# Antibody Fv substitutions against prefoldin subunit 5

The target is prefoldin subunit 5 (PFD5) from Arabidopsis thaliana.

Target sequence: MASSSSRGEMEKMGIDQLKALKEQADLEVNLLQDSLNNIRTATVRLDAAAAALNDLSLRPQGKKMLVPLTASLYVPGTLDEADKVLVDIGTGYFIEKTMDDGKDYCQRKINLLKSNFDQLFEVAAKKKSVADEAGMVLQAKVKQLTAATTS

Starting Fv, numbered sequentially along each chain: VH: EVQLVESGGGLVRPGRSLRLSCTVSGFTFGDYAMSWVRQAPGKGLEWISFIRSKAYGGTTEYAASVKGRFTISRDDSKNIAYLQMNSLKTEDTAVYYCARDEDYGIYWEGYFDLWGQGTTVTVSS VL: DIQMTQSPSSLSASVGDRVTITCRTSQGIYSALAWYQQKPGKAPKLLIFDASSLESGVPSRFSGSGSGTVFTLTISSLQPEDFAAYYCQQFNSYPLTFGQGTRLEIK

In silico complex, binder last:
């Protein structure tokens, strides 16, 4: 619901309408911030996977190692096929890739996540601005009402 | 069962409007991005529009051929995706498919693992 | 926009043949390529994603390869049910684009 709320339209709203607008905008901002955090976490995991794939490509077949599944989850393993790996795609799903395909996958996904983060950040920033402005107009209206009743 | 069902196609004159619906069943619609893809008679596939899940902003993308005339939207409570087609042209004559994006939460992949059977739109004077 | 060019535009082959369809892109797309099969009057069906990953339920005679700007779809032993149109599609950037299609006829 972008850009339906301008400062001029907010100033015409009653206090109850402004409270509802601010509450809804705050809820949406919180959900978008959670989604931004999910993207950040997935980017960290893919960076770690890319680093692990680079380290793995320097090792002989059959050497024992811990194989990362996520940033905080590893399993014991050995290199069975030097050119194949399982890649965590950030949602609990794994796909089999050759080593070179795994590196390419990681780079493509990192680029995608950076672009998605930027887009989502812009959406969240706009919604946050709506929430902040609604809060300021609400505060001003409450102060005016309170001053009228106490004077 | 998992399926997508398009509806709302028909014969319309140029300059008029039509709204297509894609009814979703068998999976959690709100978790997925959705696209519309069309195919003119005897021609290939053309991607025309995309909408992300609301958790990731509900943002949209459009092909240049329809930008400004078509609007994609979603109603997650009803499990329906929509395509509002305004200012229709004869070039818009096609079978219109809705397609589920392979969206694993934080990705907007852009390839389609589930397709509806399509609804036909014919724009003719 | 990323242009997708398939070759050949059509081909005829016999049951049991190995066939190869090529998709070329106007710029690099990493491995962000999918292949679809479409039979007459039907919706497209996903065969391959990420250039080389086989979709669940797709016969193993189908395979994909390539990265960057050149990709191939291979059917190792052609079956009568493989008569169809085949499309490549890039998902590296918007607008998403498809190749013009390759019509495969069984002799």

All structures and binding outcomes here are computed predictions, not measurements.

## Design 1

Heavy E102Y + heavy D103T + light Y30S is predicted to be inconsequential for binding. In CDR-L1, light Y30 lies against target D104 and R108; the smaller serine gives up R108 but hydrogen-bonds to D104. In CDR-H3, neither original acid holds the target, and of their replacements only heavy Y102 grazes it, at I89. The Fv repositions, trading some contacts for others, and the starting design remains the running best.

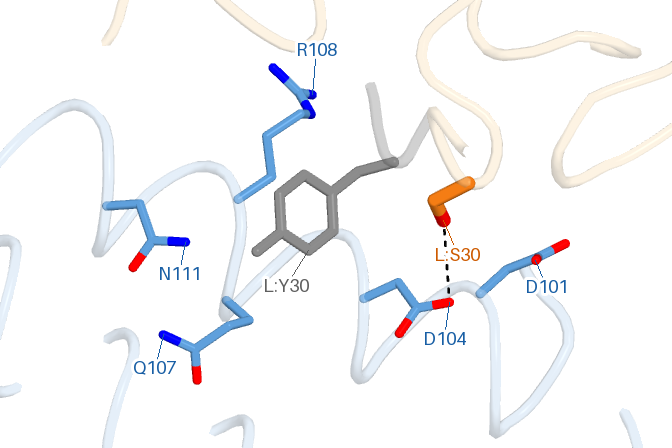
Light Y30S, with the old side chain in gray, the new one in orange, and target residues including D104 and R108 in blue. Here and below, any dashes link polar atoms that lie close in one sampled model; the description keeps to bonds found in a majority of the models.

## Design 2

Heavy D31R + light Y30S is expected to leave affinity about intact. Heavy position 31, in CDR-H1, makes no lasting contact with either charge, and light S30 only brushes target D104 and R108. The tyrosine's packing there therefore seems dispensable. Neither substitution is kept.

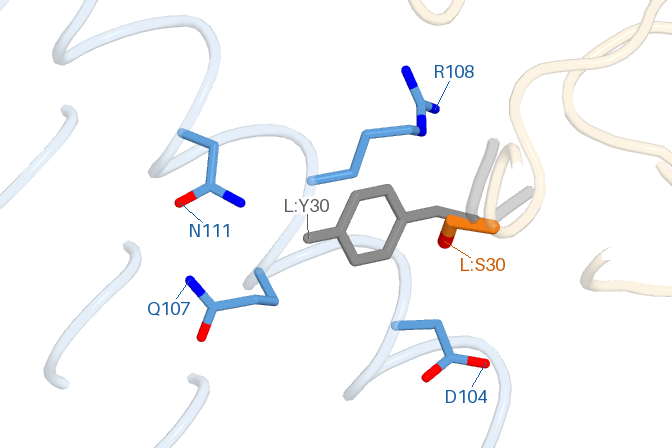
Light Y30S beside target D104, Q107, R108 and N111.

## Design 3

With heavy E61Y + light Y30S, the complex is predicted to form less readily. Heavy position 61, a framework site previously clear of the target, gains a hydrogen bond to target Q119. However, light S30 again makes only glancing contact, and heavy Y107 loses target L46. That lost hydrophobic packing may outweigh the new bond, and the pair is dropped.

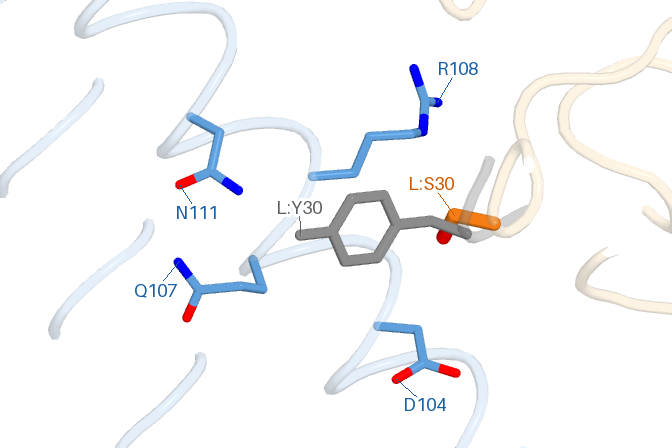
Light Y30S with target D104, R108 and their neighbors.

## Design 4

As for heavy D103T + light Y30S, the modelled Fv binds about as well as before. Heavy position 103 stays unengaged, while light S30 hydrogen-bonds to target D104. As in design 1, which shares both substitutions, the Fv moves: heavy R52 reaches target N116, and heavy Y56 leaves target S35 and L120. Gains and losses appear to cancel, and the running best is unchanged.

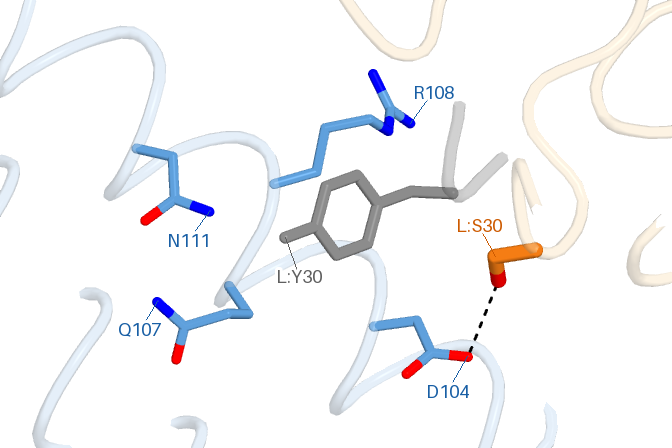
Light Y30S near target D104, Q107, R108 and N111.

## Design 5

Light L96Y is predicted to be beneficial for binding. Neither leucine nor tyrosine at this CDR-L3 position keeps contact with the target, so the contacts do not explain the gain. The position usually lies where the heavy and light domains meet, and a larger ring might support the binding loops from there. This design becomes the running best.

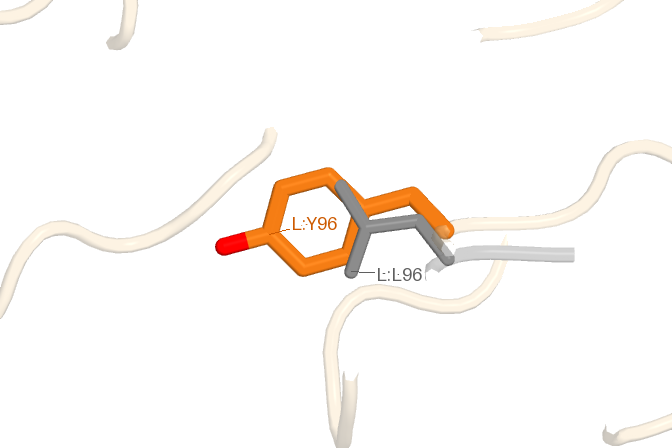
Light L96Y, with no target residue close enough to be drawn.

## Design 6

Heavy G58E + light Y30S + light Y96L is expected to lower affinity. Heavy position 58, in CDR-H2, stays off the target, and light position 30 trades target R108 for D104. The backbones of heavy I106 and Y107 lose hydrogen bonds to target N116, and heavy E109 loses its salt bridge to target R108. Removing the favorable light Y96 could itself explain the decline, so the new glutamate cannot be singled out. Design 5 stands.

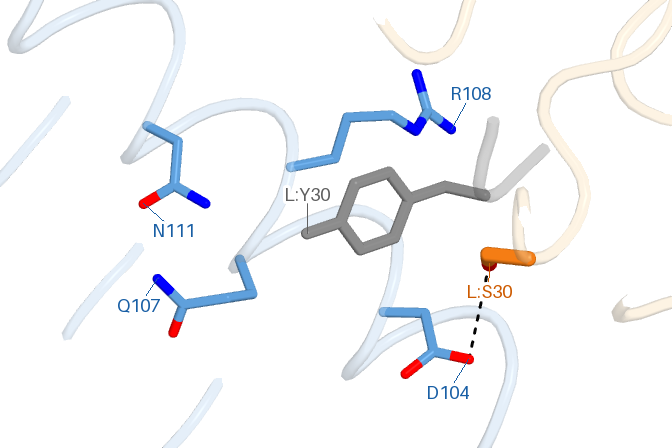
Light Y30S alongside target D104, Q107, R108 and N111.

## Design 7

If the Fv takes heavy E109D + light Y30S + light Y96L, its complex is predicted to form less readily. The shorter acid in CDR-H3 keeps the salt bridges to target R108 and K109, so charge pairing survives. Light S30 only skims target D104, and heavy Y56 and Y107 lose target L120 and L46, respectively. Any cost of the aspartate is entangled with the loss of light Y96, and nothing is kept.

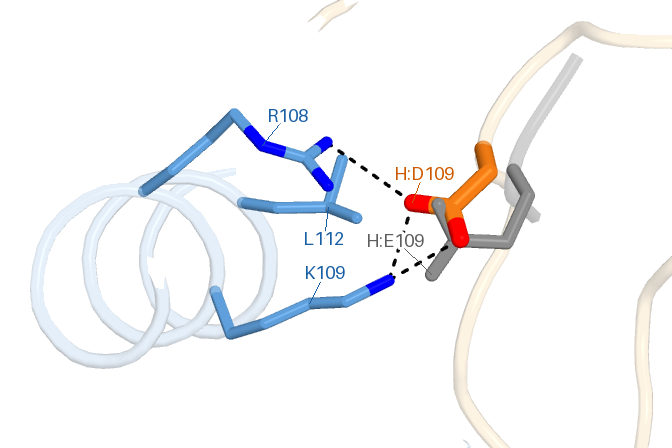
Heavy E109D with target R108, K109 and L112.

## Design 8

With light Y30R + light Y96L, the modelled Fv ends up binding worse. Where tyrosine rests on target R108, arginine forms a salt bridge with target D104 and a hydrogen bond to Q107. The local chemistry looks suitable, but the Fv settles differently, and heavy Y56 loses target S35 and L120 while heavy I106 loses target N38. These losses, the reversion, or both may be responsible. Design 5 remains the running best.

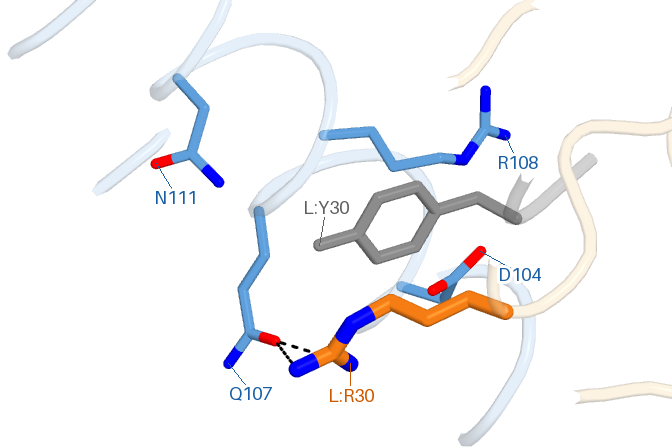
Light Y30R with target D104, Q107, R108 and N111.

## Design 9

Light Y30S + light S53E + light Y96L is predicted to be harmful to binding. In CDR-L2, light S53 hardly reaches target K97, whereas the longer glutamate pairs with its charge and lies against target I95. Meanwhile, light S30 keeps little contact with target R108, and heavy Y107 loses target L46 and N116. The added salt bridge apparently cannot offset the other changes, and the set is dropped.

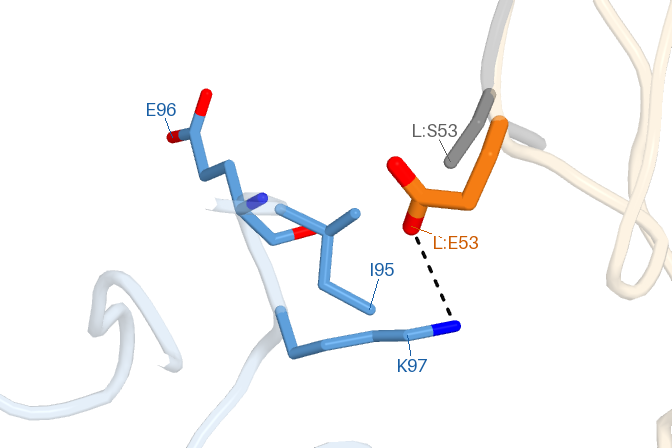
Light S53E with target I95, E96 and K97.

## Design 10

Heavy T59I + light Y30S + light Y96L is expected to raise affinity slightly. In CDR-H2, heavy T59 only grazes target V123, while isoleucine settles against Q119 and V123, a helical turn apart. Light S30 makes faint contact with target D104 and R108. The same light substitutions accompany declines in designs 6, 7 and 9, which points to the added nonpolar packing as the likely benefit. This becomes the running best, differing from the start by heavy T59I + light Y30S.

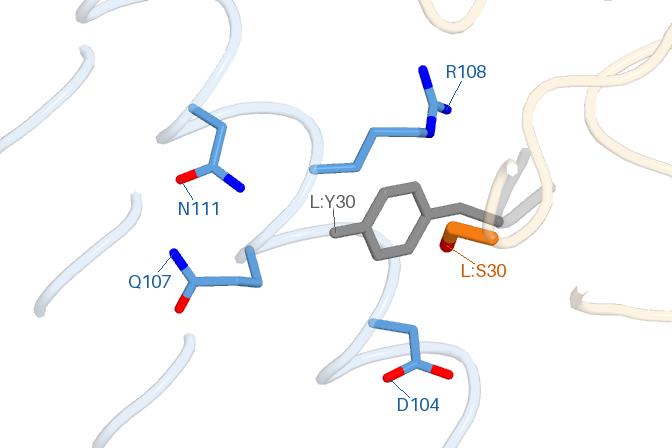
Light Y30S next to target D104, Q107, R108 and N111.

## Design 11

After heavy I59T + heavy D103S + heavy G105D, the complex is predicted to form less readily. Threonine loosens the contact with target Q119 and V123. In CDR-H3, heavy S103 stays unengaged, and heavy D105 brings a charge to the edge of hydrophobic target I89, where glycine makes no contact. Heavy Y56 also loses its hydrogen bond to target N38. Weaker packing and a poorly placed acid could both contribute. Design 10 stands.

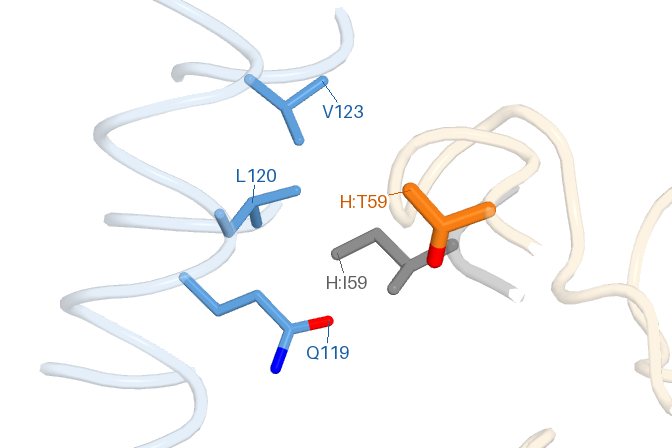
Heavy I59T with target Q119, L120 and V123.

## Design 12

As for light D50E, the modelled Fv ends up binding slightly better. This CDR-L2 acid keeps its salt bridge to target R108 and its contact with Y105, and exchanges a salt bridge with target K97 for packing against I95. Light S31 now hydrogen-bonds to target K97, though heavy E109 releases target R108. The extra methylene plausibly lets the acid reach the strand while still pairing with the helix. This becomes the running best.

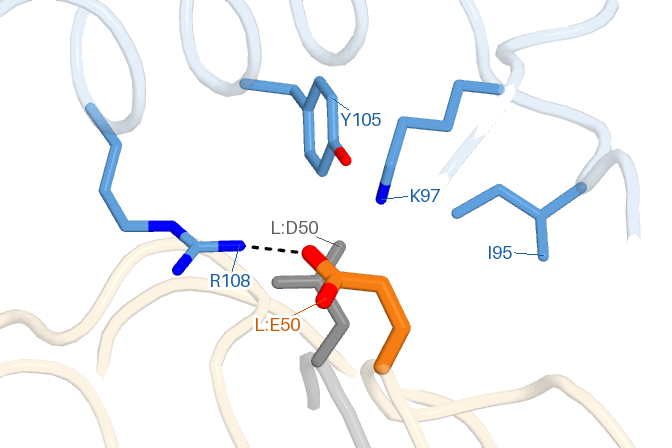
Light D50E with target I95, K97, Y105 and R108.

## Design 13

Heavy I59T + light A32D + light E50D is predicted to be very harmful to binding. The Fv cannot be placed reliably on the target, so the new contacts are unknown. The reversions undo modest gains, and aspartate replaces a small CDR-L1 side chain that sits against target R108. An acid might seem to suit arginine, but it may crowd this spot or repel light D50. None of these is carried forward.

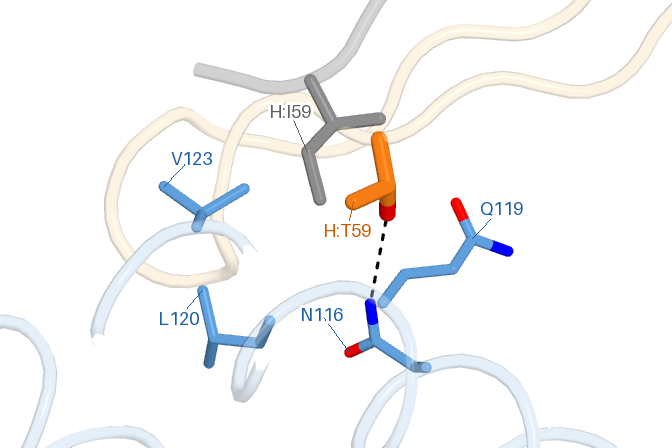
Heavy I59T with target N116, Q119, L120 and V123.

## Design 14

Heavy A55T + heavy I59T + light E50D is expected to lower affinity. With branched threonine at heavy position 55 in CDR-H2, the backbone hydrogen bond moves from target S35 to N38, and the Fv sits differently. Heavy T59 finds target N116, Q119 and L120, but heavy Y56 loses its bond to target N38 and light D50 disengages. The added bulk may displace the loop, although the reversions cloud that inference. Design 12 stands.

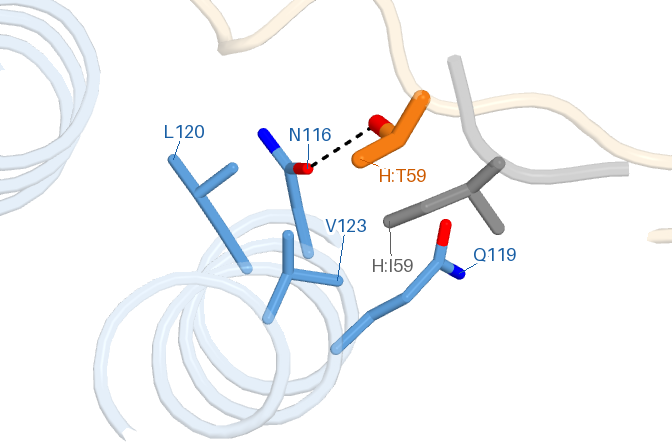
Heavy I59T beside target N116, Q119, L120 and V123.

## Design 15

With heavy I59T + heavy I106L + light E50D, the complex is predicted to form far less readily. In CDR-H3, heavy I106 rests on target N38, and leucine also reaches A42 and L113. Yet heavy Y56 and light S31 lose their hydrogen bonds to target N38 and K97, respectively, and the reversions weaken packing at target I95, Q119 and V123. Leucine's different branching may disturb the loop, but the contacts do not explain so large a decline. The set is dropped.

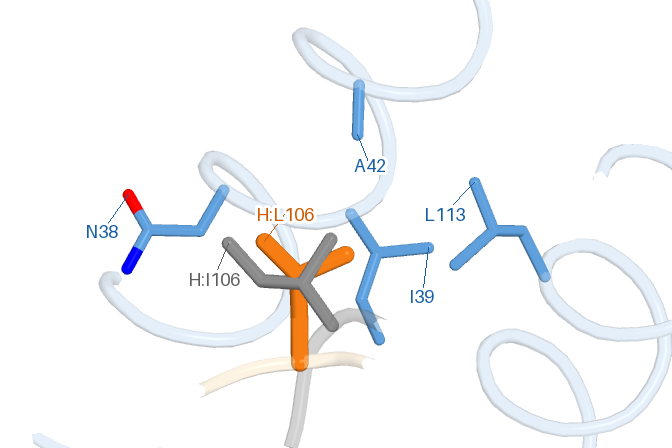
Heavy I106L with target N38, I39, A42 and L113.

## The final design and what the target favors

Design 12 is the best overall. It carries heavy T59I + light Y30S + light D50E and is predicted to bind far better than the start, with moderate confidence in its modelled interface.

Final sequence: VH: EVQLVESGGGLVRPGRSLRLSCTVSGFTFGDYAMSWVRQAPGKGLEWISFIRSKAYGGITEYAASVKGRFTISRDDSKNIAYLQMNSLKTEDTAVYYCARDEDYGIYWEGYFDLWGQGTTVTVSS VL: DIQMTQSPSSLSASVGDRVTITCRTSQGISSALAWYQQKPGKAPKLLIFEASSLESGVPSRFSGSGSGTVFTLTISSLQPEDFAAYYCQQFNSYPLTFGQGTRLEIK

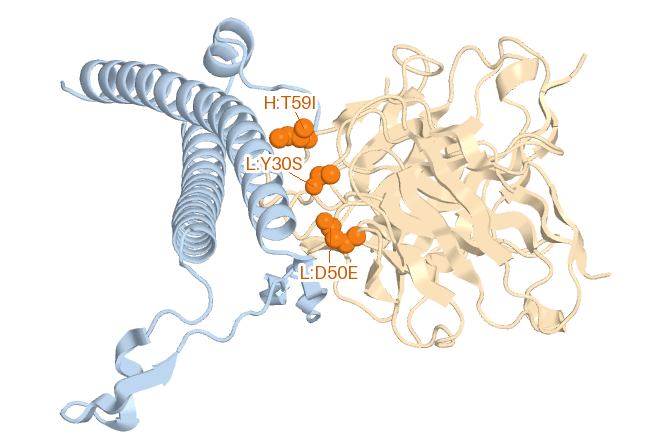
The final complex, with the target in pale blue, the Fv in pale orange, and side chains that differ from the start as orange spheres.

Along the target's helices, the predictions favor nonpolar and aromatic side chains: isoleucine at heavy 59 against target Q119 and V123, alongside the retained heavy Y56 on target S35, I39 and L120, heavy I106 on target N38, heavy Y107 on target K109 and heavy W108 on target N116. At the basic patch they favor acids, with heavy E109 facing target K109 and glutamate at light 50 facing target R108. Serine suffices at light 30. Tyrosine at light 96 helps on its own but is untested with the final substitutions.

The predictions argue for keeping heavy A55 and light A32 small, heavy G105 uncharged and heavy I106 β-branched, though this evidence comes from combined substitutions. They also caution against accepting a new hydrogen bond or salt bridge at the rim when the central heavy-chain packing loosens with it.